# A minibinder against a Methanobacteriaceae DUF488 domain-containing protein

Target sequence: MTRKVFTIGHSNHPFSRFMELIQKQGVQMVVDVRTRPYSKYTPYFSKKPLEEGLKEYHLEYVYLGKKMGGKPDDPRFYHDGELLYHLIEDDAKYQEGLIQLLELAGDNQVVVMCSEEDPFHCHRHHLISQSLLKHGFSITHIRGNGDLEKVRSDYQARLF

Starting binder: MSMLAPIALHLIDFLRRREGRYADSLDAAQALLAFVLRQAKKQGLRQDPIIQKIIRELRRIIRKFKRAVRAKRRAGLPVNSPNQ

Co-folded model of the target and the binder:
Amino acid sequence: MTRKVFTIGHSNHPFSRFMELIQKQGVQMVVDVRTRPYSKYTPYFSKKPLEEGLKEYHLEYVYLGKKMGGKPDDPRFYHDGELLYHLIEDDAKYQEGLIQLLELAGDNQVVVMCSEEDPFHCHRHHLISQSLLKHGFSITHIRGNGDLEKVRSDYQARLF
Amino acid sequence: MSMLAPIALHLIDFLRRREGRYADSLDAAQALLAFVLRQAKKQGLRQDPIIQKIIRELRRIIRKFKRAVRAKRRAGLPVNSPNQ
Repeated sequence: MTRKVFTIGHSNHPFSRFMELIQKQGVQMVVDVRTRPYSKYTPYFSKKPLEEGLKEYHLEYVYLGKKMGGKPDDPRFYHDGELLYHLIEDDAKYQEGLIQLLELAGDNQVVVMCSEEDPFHCHRHHLISQSLLKHGFSITHIRGNGDLEKVRSDYQARLF
Repeated sequence: MSMLAPIALHLIDFLRRREGRYADSLDAAQALLAFVLRQAKKQGLRQDPIIQKIIRELRRIIRKFKRAVRAKRRAGLPVNSPNQ
């Protein structure tokens, strides 16, 4: 089973730049984890145009934002207006999405995508990457300037 | 080697902590079993003793969750009640 996952924020990149960044890494599949997969100012990153654009490059698109999105509407995930990622992680719907992501990432070279360029202001680092680390995956953030930032793995030996 | 067993055991621990939230967790338990069965086939691990124990445990959890949901429905109780 493949153990490497990339992440990216689409930001306001031209589509050609976004493609350049992910194709360098041999990505086969984009997994979209946006709660609302809509982009007013870069409409080519909205769900349908994005899926169509990726198809022309023979890349697959999977939407997981309904189960794994970072801006859920349900107030139970918030305390004093602050989103708490551990509450999302404790949700069974999130774990269903994570199981699907684990299988996709095991079978394909995957990039997990959200809007925000800076992963440290996004659930892709603080929630999804942390979940993947717990399951033995290596995660690398693709930055808008082309830099690669490896997420530190939390390797636990309790299973051996 | 394969990470199938560690992944499955981690998620079994999650499912075991779901006492009282069985209806919203049943779909997750079924998704995990399906994932384990597909990956065991792909990786040639169907006869692995650890994988077989994992499959048996997931089936037990799913039966427990199904029974609990059915019992609450017969009693007229909300099936998604949080554990106290």

Every structure and outcome here comes from computational prediction, and no binding was measured.

## The binder's loop and second helix

The first candidate carries R21K, in a binder loop where the arginine forms a salt bridge with target D90. Once it is made, the binder is predicted to grip the target about as tightly as before, and the starting sequence remains the working design. The lysine keeps the charge but finds no lasting partner, which suggests that this bridge contributes little.

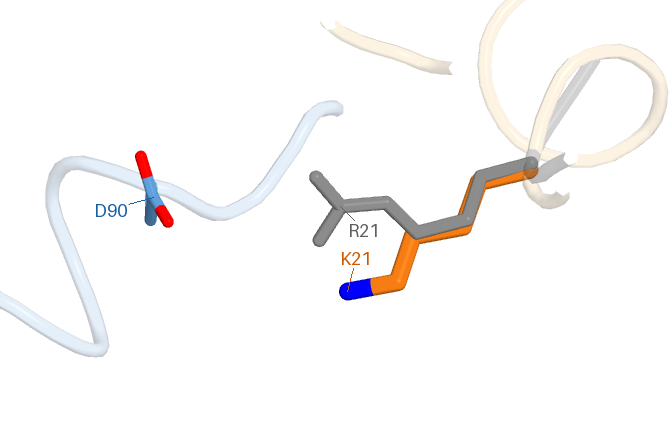
Binder mutation R21K near target D90, with the old side chain in gray, the new one in orange and the target in blue. These views use one predicted model apiece and draw its polar contacts as dashes; the text follows the consensus of the predictions, so the two can differ.

The next candidate combines F35I, R38S and Q39M on the binder's second helix. F35 lies against target I99 and E103, while R38 forms a salt bridge and Q39 a hydrogen bond with that same glutamate. Predicted binding worsens sharply, and the mutations are dropped. The binder can no longer be placed reliably on the target. Removing polar partners of E103 while reshaping the neighboring hydrophobic contact may be too much, though no single mutation can be blamed.

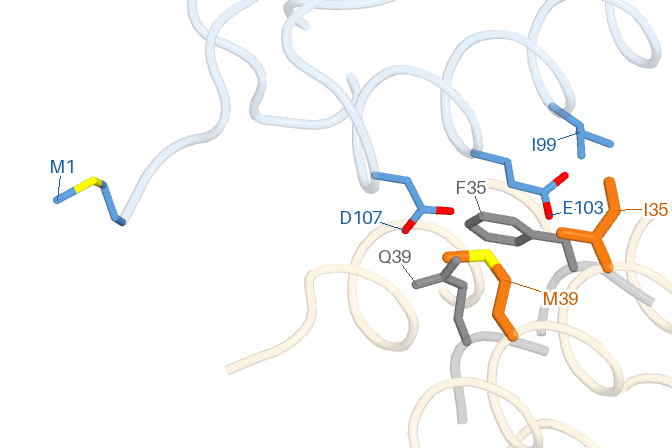
Binder mutations F35I and Q39M, with target I99, E103 and D107.

A34G removes a methyl group from the same helix, at a position with no persistent contact with the target. Owing to this mutation, the modelled complex strengthens, and the candidate becomes the working design. The glycine makes no contact either, but binder A31 now meets target I99, and binder Q39 gains a hydrogen bond to target D107. Glycine usually destabilizes a helix; here it may let the helix settle differently, although the local contacts do not explain how.

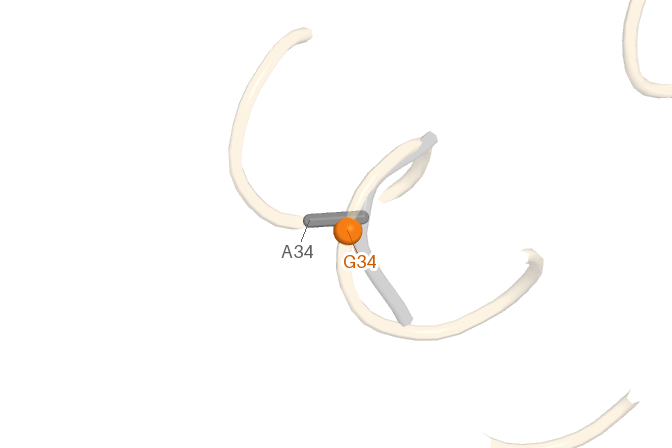
Binder mutation A34G, with no target residue near enough to be drawn.

## Target H135, I99 and E103

H10F changes a histidine on the binder's first helix that rests against target H135. The prediction amounts to a major setback, and H10 stays. No dependable binding arrangement emerges. Phenylalanine keeps a flat ring but is larger and cannot hydrogen-bond, so the site may depend on the particular size and polarity of histidine.

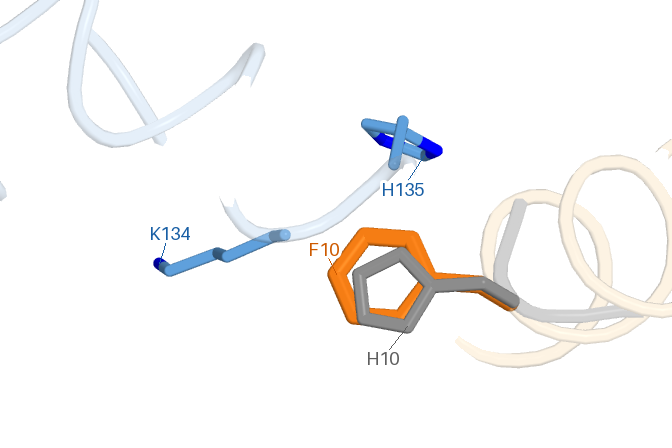
Binder mutation H10F beside target K134 and H135.

F35M, tried alone, replaces the binder ring that lies over target I99 and E103. After this mutation the binder is expected to bind tighter, and M35 joins G34 in the working design. Methionine keeps the same partners, while binder A28 comes against target E96 and binder Q39 nestles closer to target E103. A flexible, unbranched hydrophobic chain probably fits this surface better than a rigid ring, letting its neighbors close in.

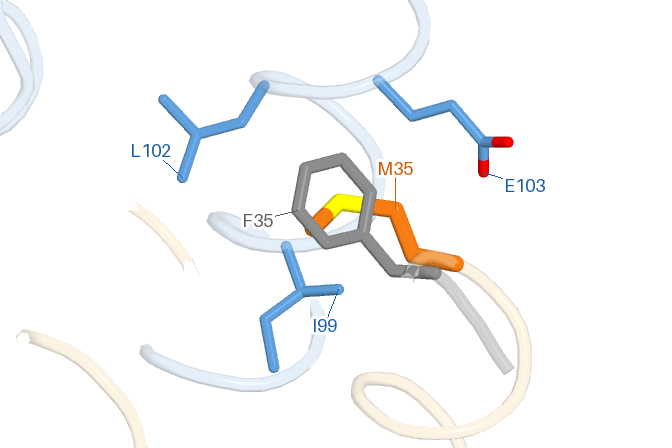
Binder mutation F35M, with target I99, L102 and E103.

One turn along, Q39R replaces the binder glutamine that now hydrogen-bonds to target E103 and D107. With arginine there, the binder is predicted to hold the target far more loosely, so Q39 is kept. The arginine does form a salt bridge with D107 and touches target E103 and G106, but it gives up the glutamine's hydrogen bonds and brings its charge near target R3. That repulsion and the extra length plausibly outweigh the new bridge.

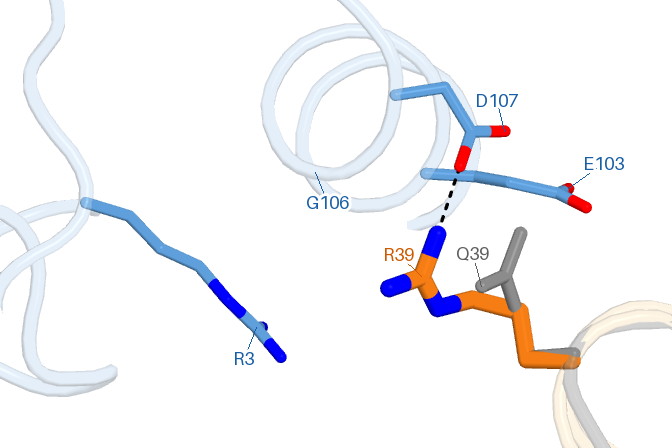
Binder mutation Q39R among target R3, E103, G106 and D107.

## The surface around target D90 and A92

F14M makes the same ring-to-methionine exchange on the binder's first helix, where F14 covers target D90, A92 and Q95. Computed binding falls steeply, and the phenylalanine is retained. Methionine reaches only Q95. Binder R18 moves against target A92, both it and binder R21 lose their bridges to D90, and binder D24 approaches the like-charged target D91. The broad ring seems to span this patch and position its surroundings in a way that a slender chain cannot.

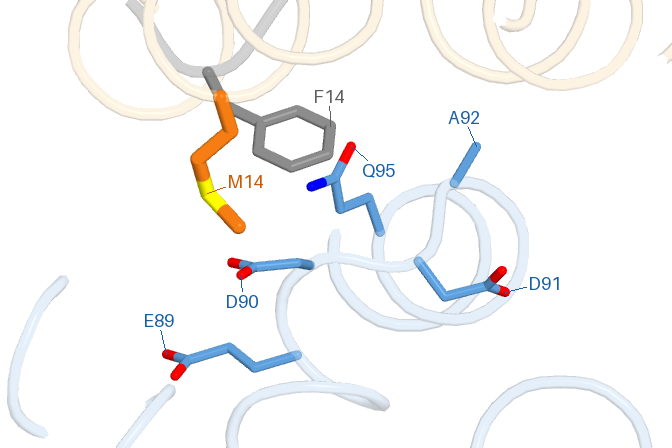
Binder mutation F14M, with target D90, A92 and Q95.

R18Q, A31L and M35I come together. Binder R18 has a salt bridge to target D90 and a hydrogen bond to its backbone; A31 and M35 both meet target I99, and M35 also touches target E103. Owing to these mutations, the complex is predicted to weaken greatly, and the set is discarded. The model settles on no trustworthy placement. Crowding near I99 by a larger leucine and a branched isoleucine is one possibility, but their effects cannot be separated from that of R18Q.

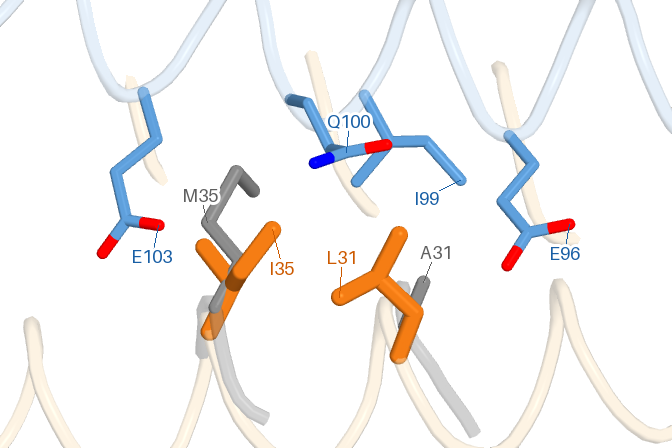
Binder mutations A31L and M35I, with target E96, I99, Q100 and E103.

R18Q appears again, now with P6R and E19K. Binder R18 is the D90 partner just described, whereas P6, in the first helix, and E19, in the loop, make no regular contact with the target. The predicted result is an improvement, and all three mutations enter the working design.

Binder R6 and K19 stay clear of the target, and Q18 only grazes target D90 and A92. Binder R21 leaves D90 for the vicinity of target R76, and binder D24 lies against target K93, close to D91. These contacts, which include like-charge pairs, do not explain the gain. Replacing a helical proline might help, as might adding positive charge against an acidic target, but neither is tested alone. The salt bridges to D90 do appear dispensable.

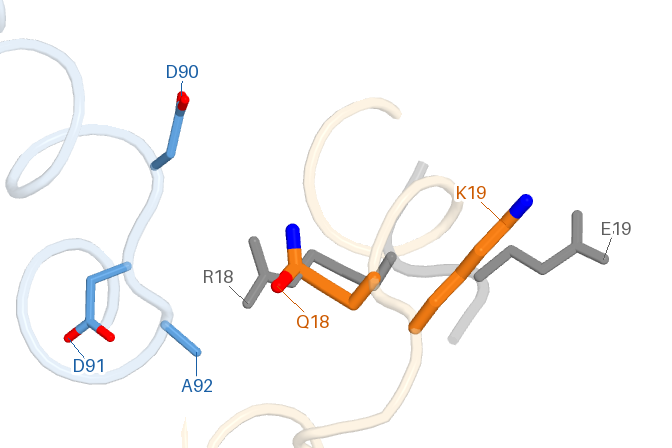
Binder mutations R18Q and E19K near target D90, D91 and A92.

The following candidate combines F14V, D24Y and D27P. Binder F14 covers target D90, A92 and Q95; D24 touches target K93 near D91; and D27 forms a salt bridge with K93 while sitting near target E96. After these mutations the binder is expected to bind more loosely, and none is kept.

The tyrosine hydrogen-bonds to target R76 and D91 and lies along D91, A92 and K93, while binder R17 and Q18 pick up polar contacts with target D90. However, the valine misses A92, the proline gives up the K93 bridge, and binder L11 leaves target I99. Lost hydrophobic contact and a proline in the helix may outweigh the additions, though the individual effects are unknown.

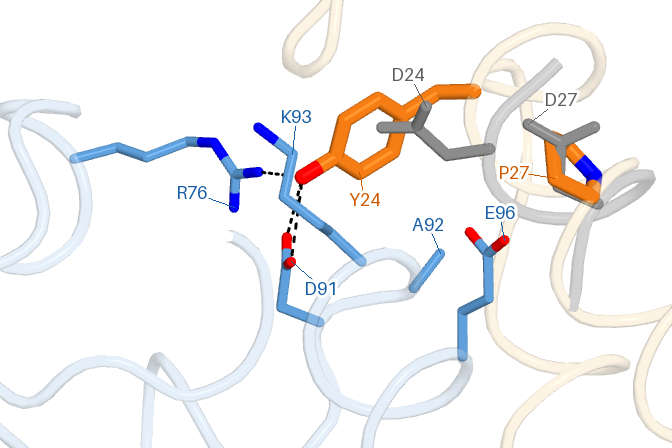
Binder mutations D24Y and D27P, with target R76, D91, A92, K93 and E96.

## The second helix along target A92, E96 and I99

L32E puts a charge in place of a binder leucine that rests on target I99. Once it is made, the predicted grip is much looser, and L32 stays. The glutamate hardly reaches I99. The likely cost is twofold: a hydrophobic contact disappears, and a carboxylate sits beside a side chain that cannot compensate its charge.

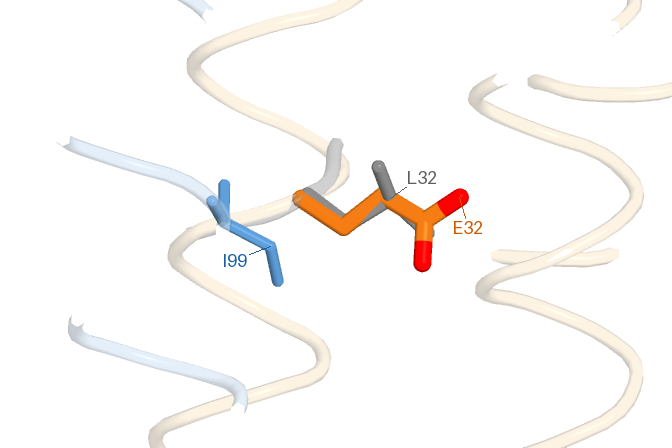
Binder mutation L32E next to target I99.

S25A removes the hydroxyl from a binder serine that only brushes target A92. Predicted binding holds, and the working design keeps its serine. Alanine makes the same marginal contact, so the hydroxyl probably matters little.

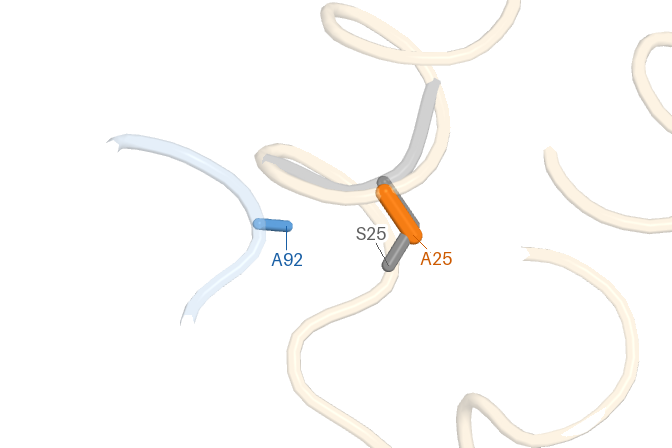
Binder mutation S25A near target A92.

A31D replaces a binder alanine that now lightly touches target E96 and I99. Owing to this mutation, the modelled complex weakens considerably, and it is rejected. The aspartate presses against I99 and brings its negative charge close to E96, while binder D24 and D27 lose their hold on target K93. Repulsion in a tight, partly hydrophobic space probably shifts this end of the helix.

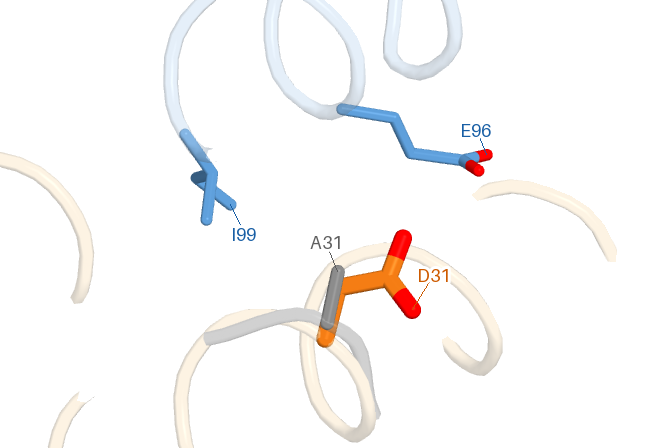
Binder mutation A31D, with target E96 and I99.

## Across both binder helices

F14Y, L32D and Q39G alter the binder's ring over target D90, A92 and Q95, its leucine on target I99, and its glutamine bonded to target E103 and D107. The forecast is a severe setback, and the working design is unchanged. No convincing complex is obtained. L32D resembles the earlier L32E, and glycine cannot supply the glutamine's hydrogen bonds, so this result says little about tyrosine at position 14.

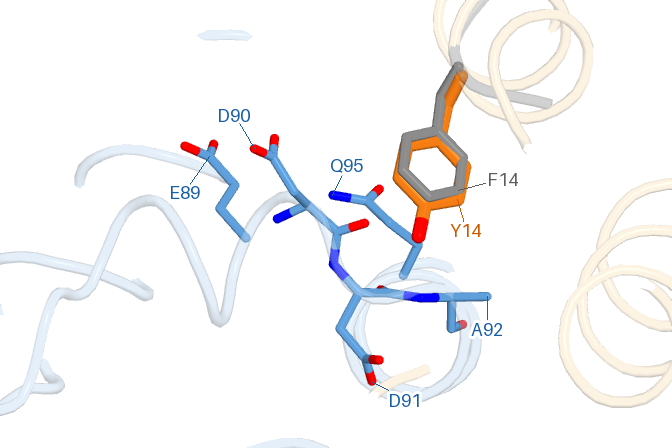
Binder mutation F14Y, laid onto the earlier design's pose, with target D90, A92 and Q95.

Another candidate brings together H10Q, D27H and M35W. Binder H10 now just skims target K134 and H135, D27 bridges to target K93, and M35 lies over target I99 and E103. After these mutations the binder is predicted to bind far more loosely, and they are set aside. The glutamine hydrogen-bonds to H135 and the tryptophan keeps methionine's partners, but the histidine loses the K93 bridge and binder Q39 comes away from E103. A bulky indole propping the helix off the target would fit the F35M result, though the other mutations may contribute.

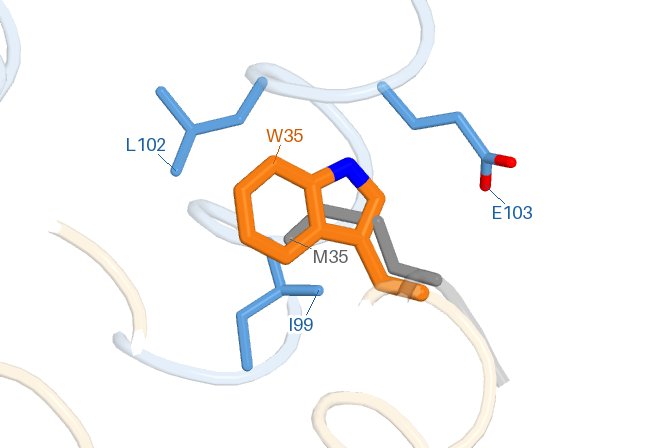
Binder mutation M35W, with target I99, L102 and E103.

M3E changes a methionine near the binder's N-terminus that lies against target R3, G136 and F137. With it, the binder is predicted to grip about as tightly as the working design, which keeps M3. The glutamate makes only glancing contact with target R3, without a salt bridge, and binder D24 slips off target K93. The methionine's contacts therefore seem peripheral.

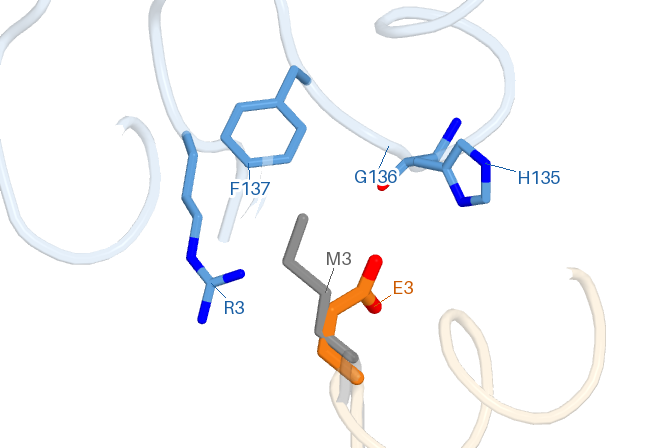
Binder mutation M3E, with target R3, H135, G136 and F137.

## What this target wants

The best design carries P6R, R18Q, E19K, A34G and F35M. It is predicted to bind far better than the starting binder, with a confidently modelled interface.

Final binder: MSMLARIALHLIDFLRRQKGRYADSLDAAQALLGMVLRQAKKQGLRQDPIIQKIIRELRRIIRKFKRAVRAKRRAGLPVNSPNQ

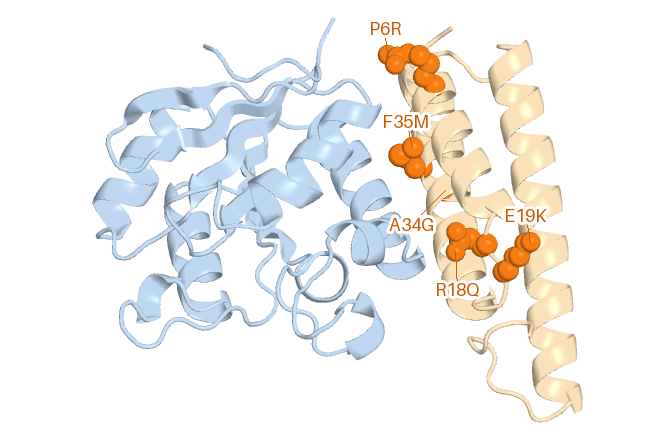
The final complex, with the target in pale blue, the binder in pale orange and side chains that differ from the start as orange spheres.

The predictions favor a hydrophobic center on target I99, supplied by binder L11, L32 and M35, with flexible methionine preferred to phenylalanine at 35. Nearby, they favor small residues, alanine at 31 and glycine at 34. On the first helix, they favor phenylalanine at 14 across target D90, A92 and Q95, and histidine over phenylalanine at 10, beside target H135, which binder I7 and L11 also cover.

Around that center, the favored design pairs binder R38 and K42 with target E103 and D107, places neutral Q39 between those acids, and bridges binder D27 to target K93, although of these only Q39 is tested alone. Binder positions 3, 21 and 25 tolerate the substitutions tried, and salt bridges to target D90 appear optional. The predictions argue against acidic side chains at binder positions 31 and 32, arginine at 39, and giving up the ring at 14.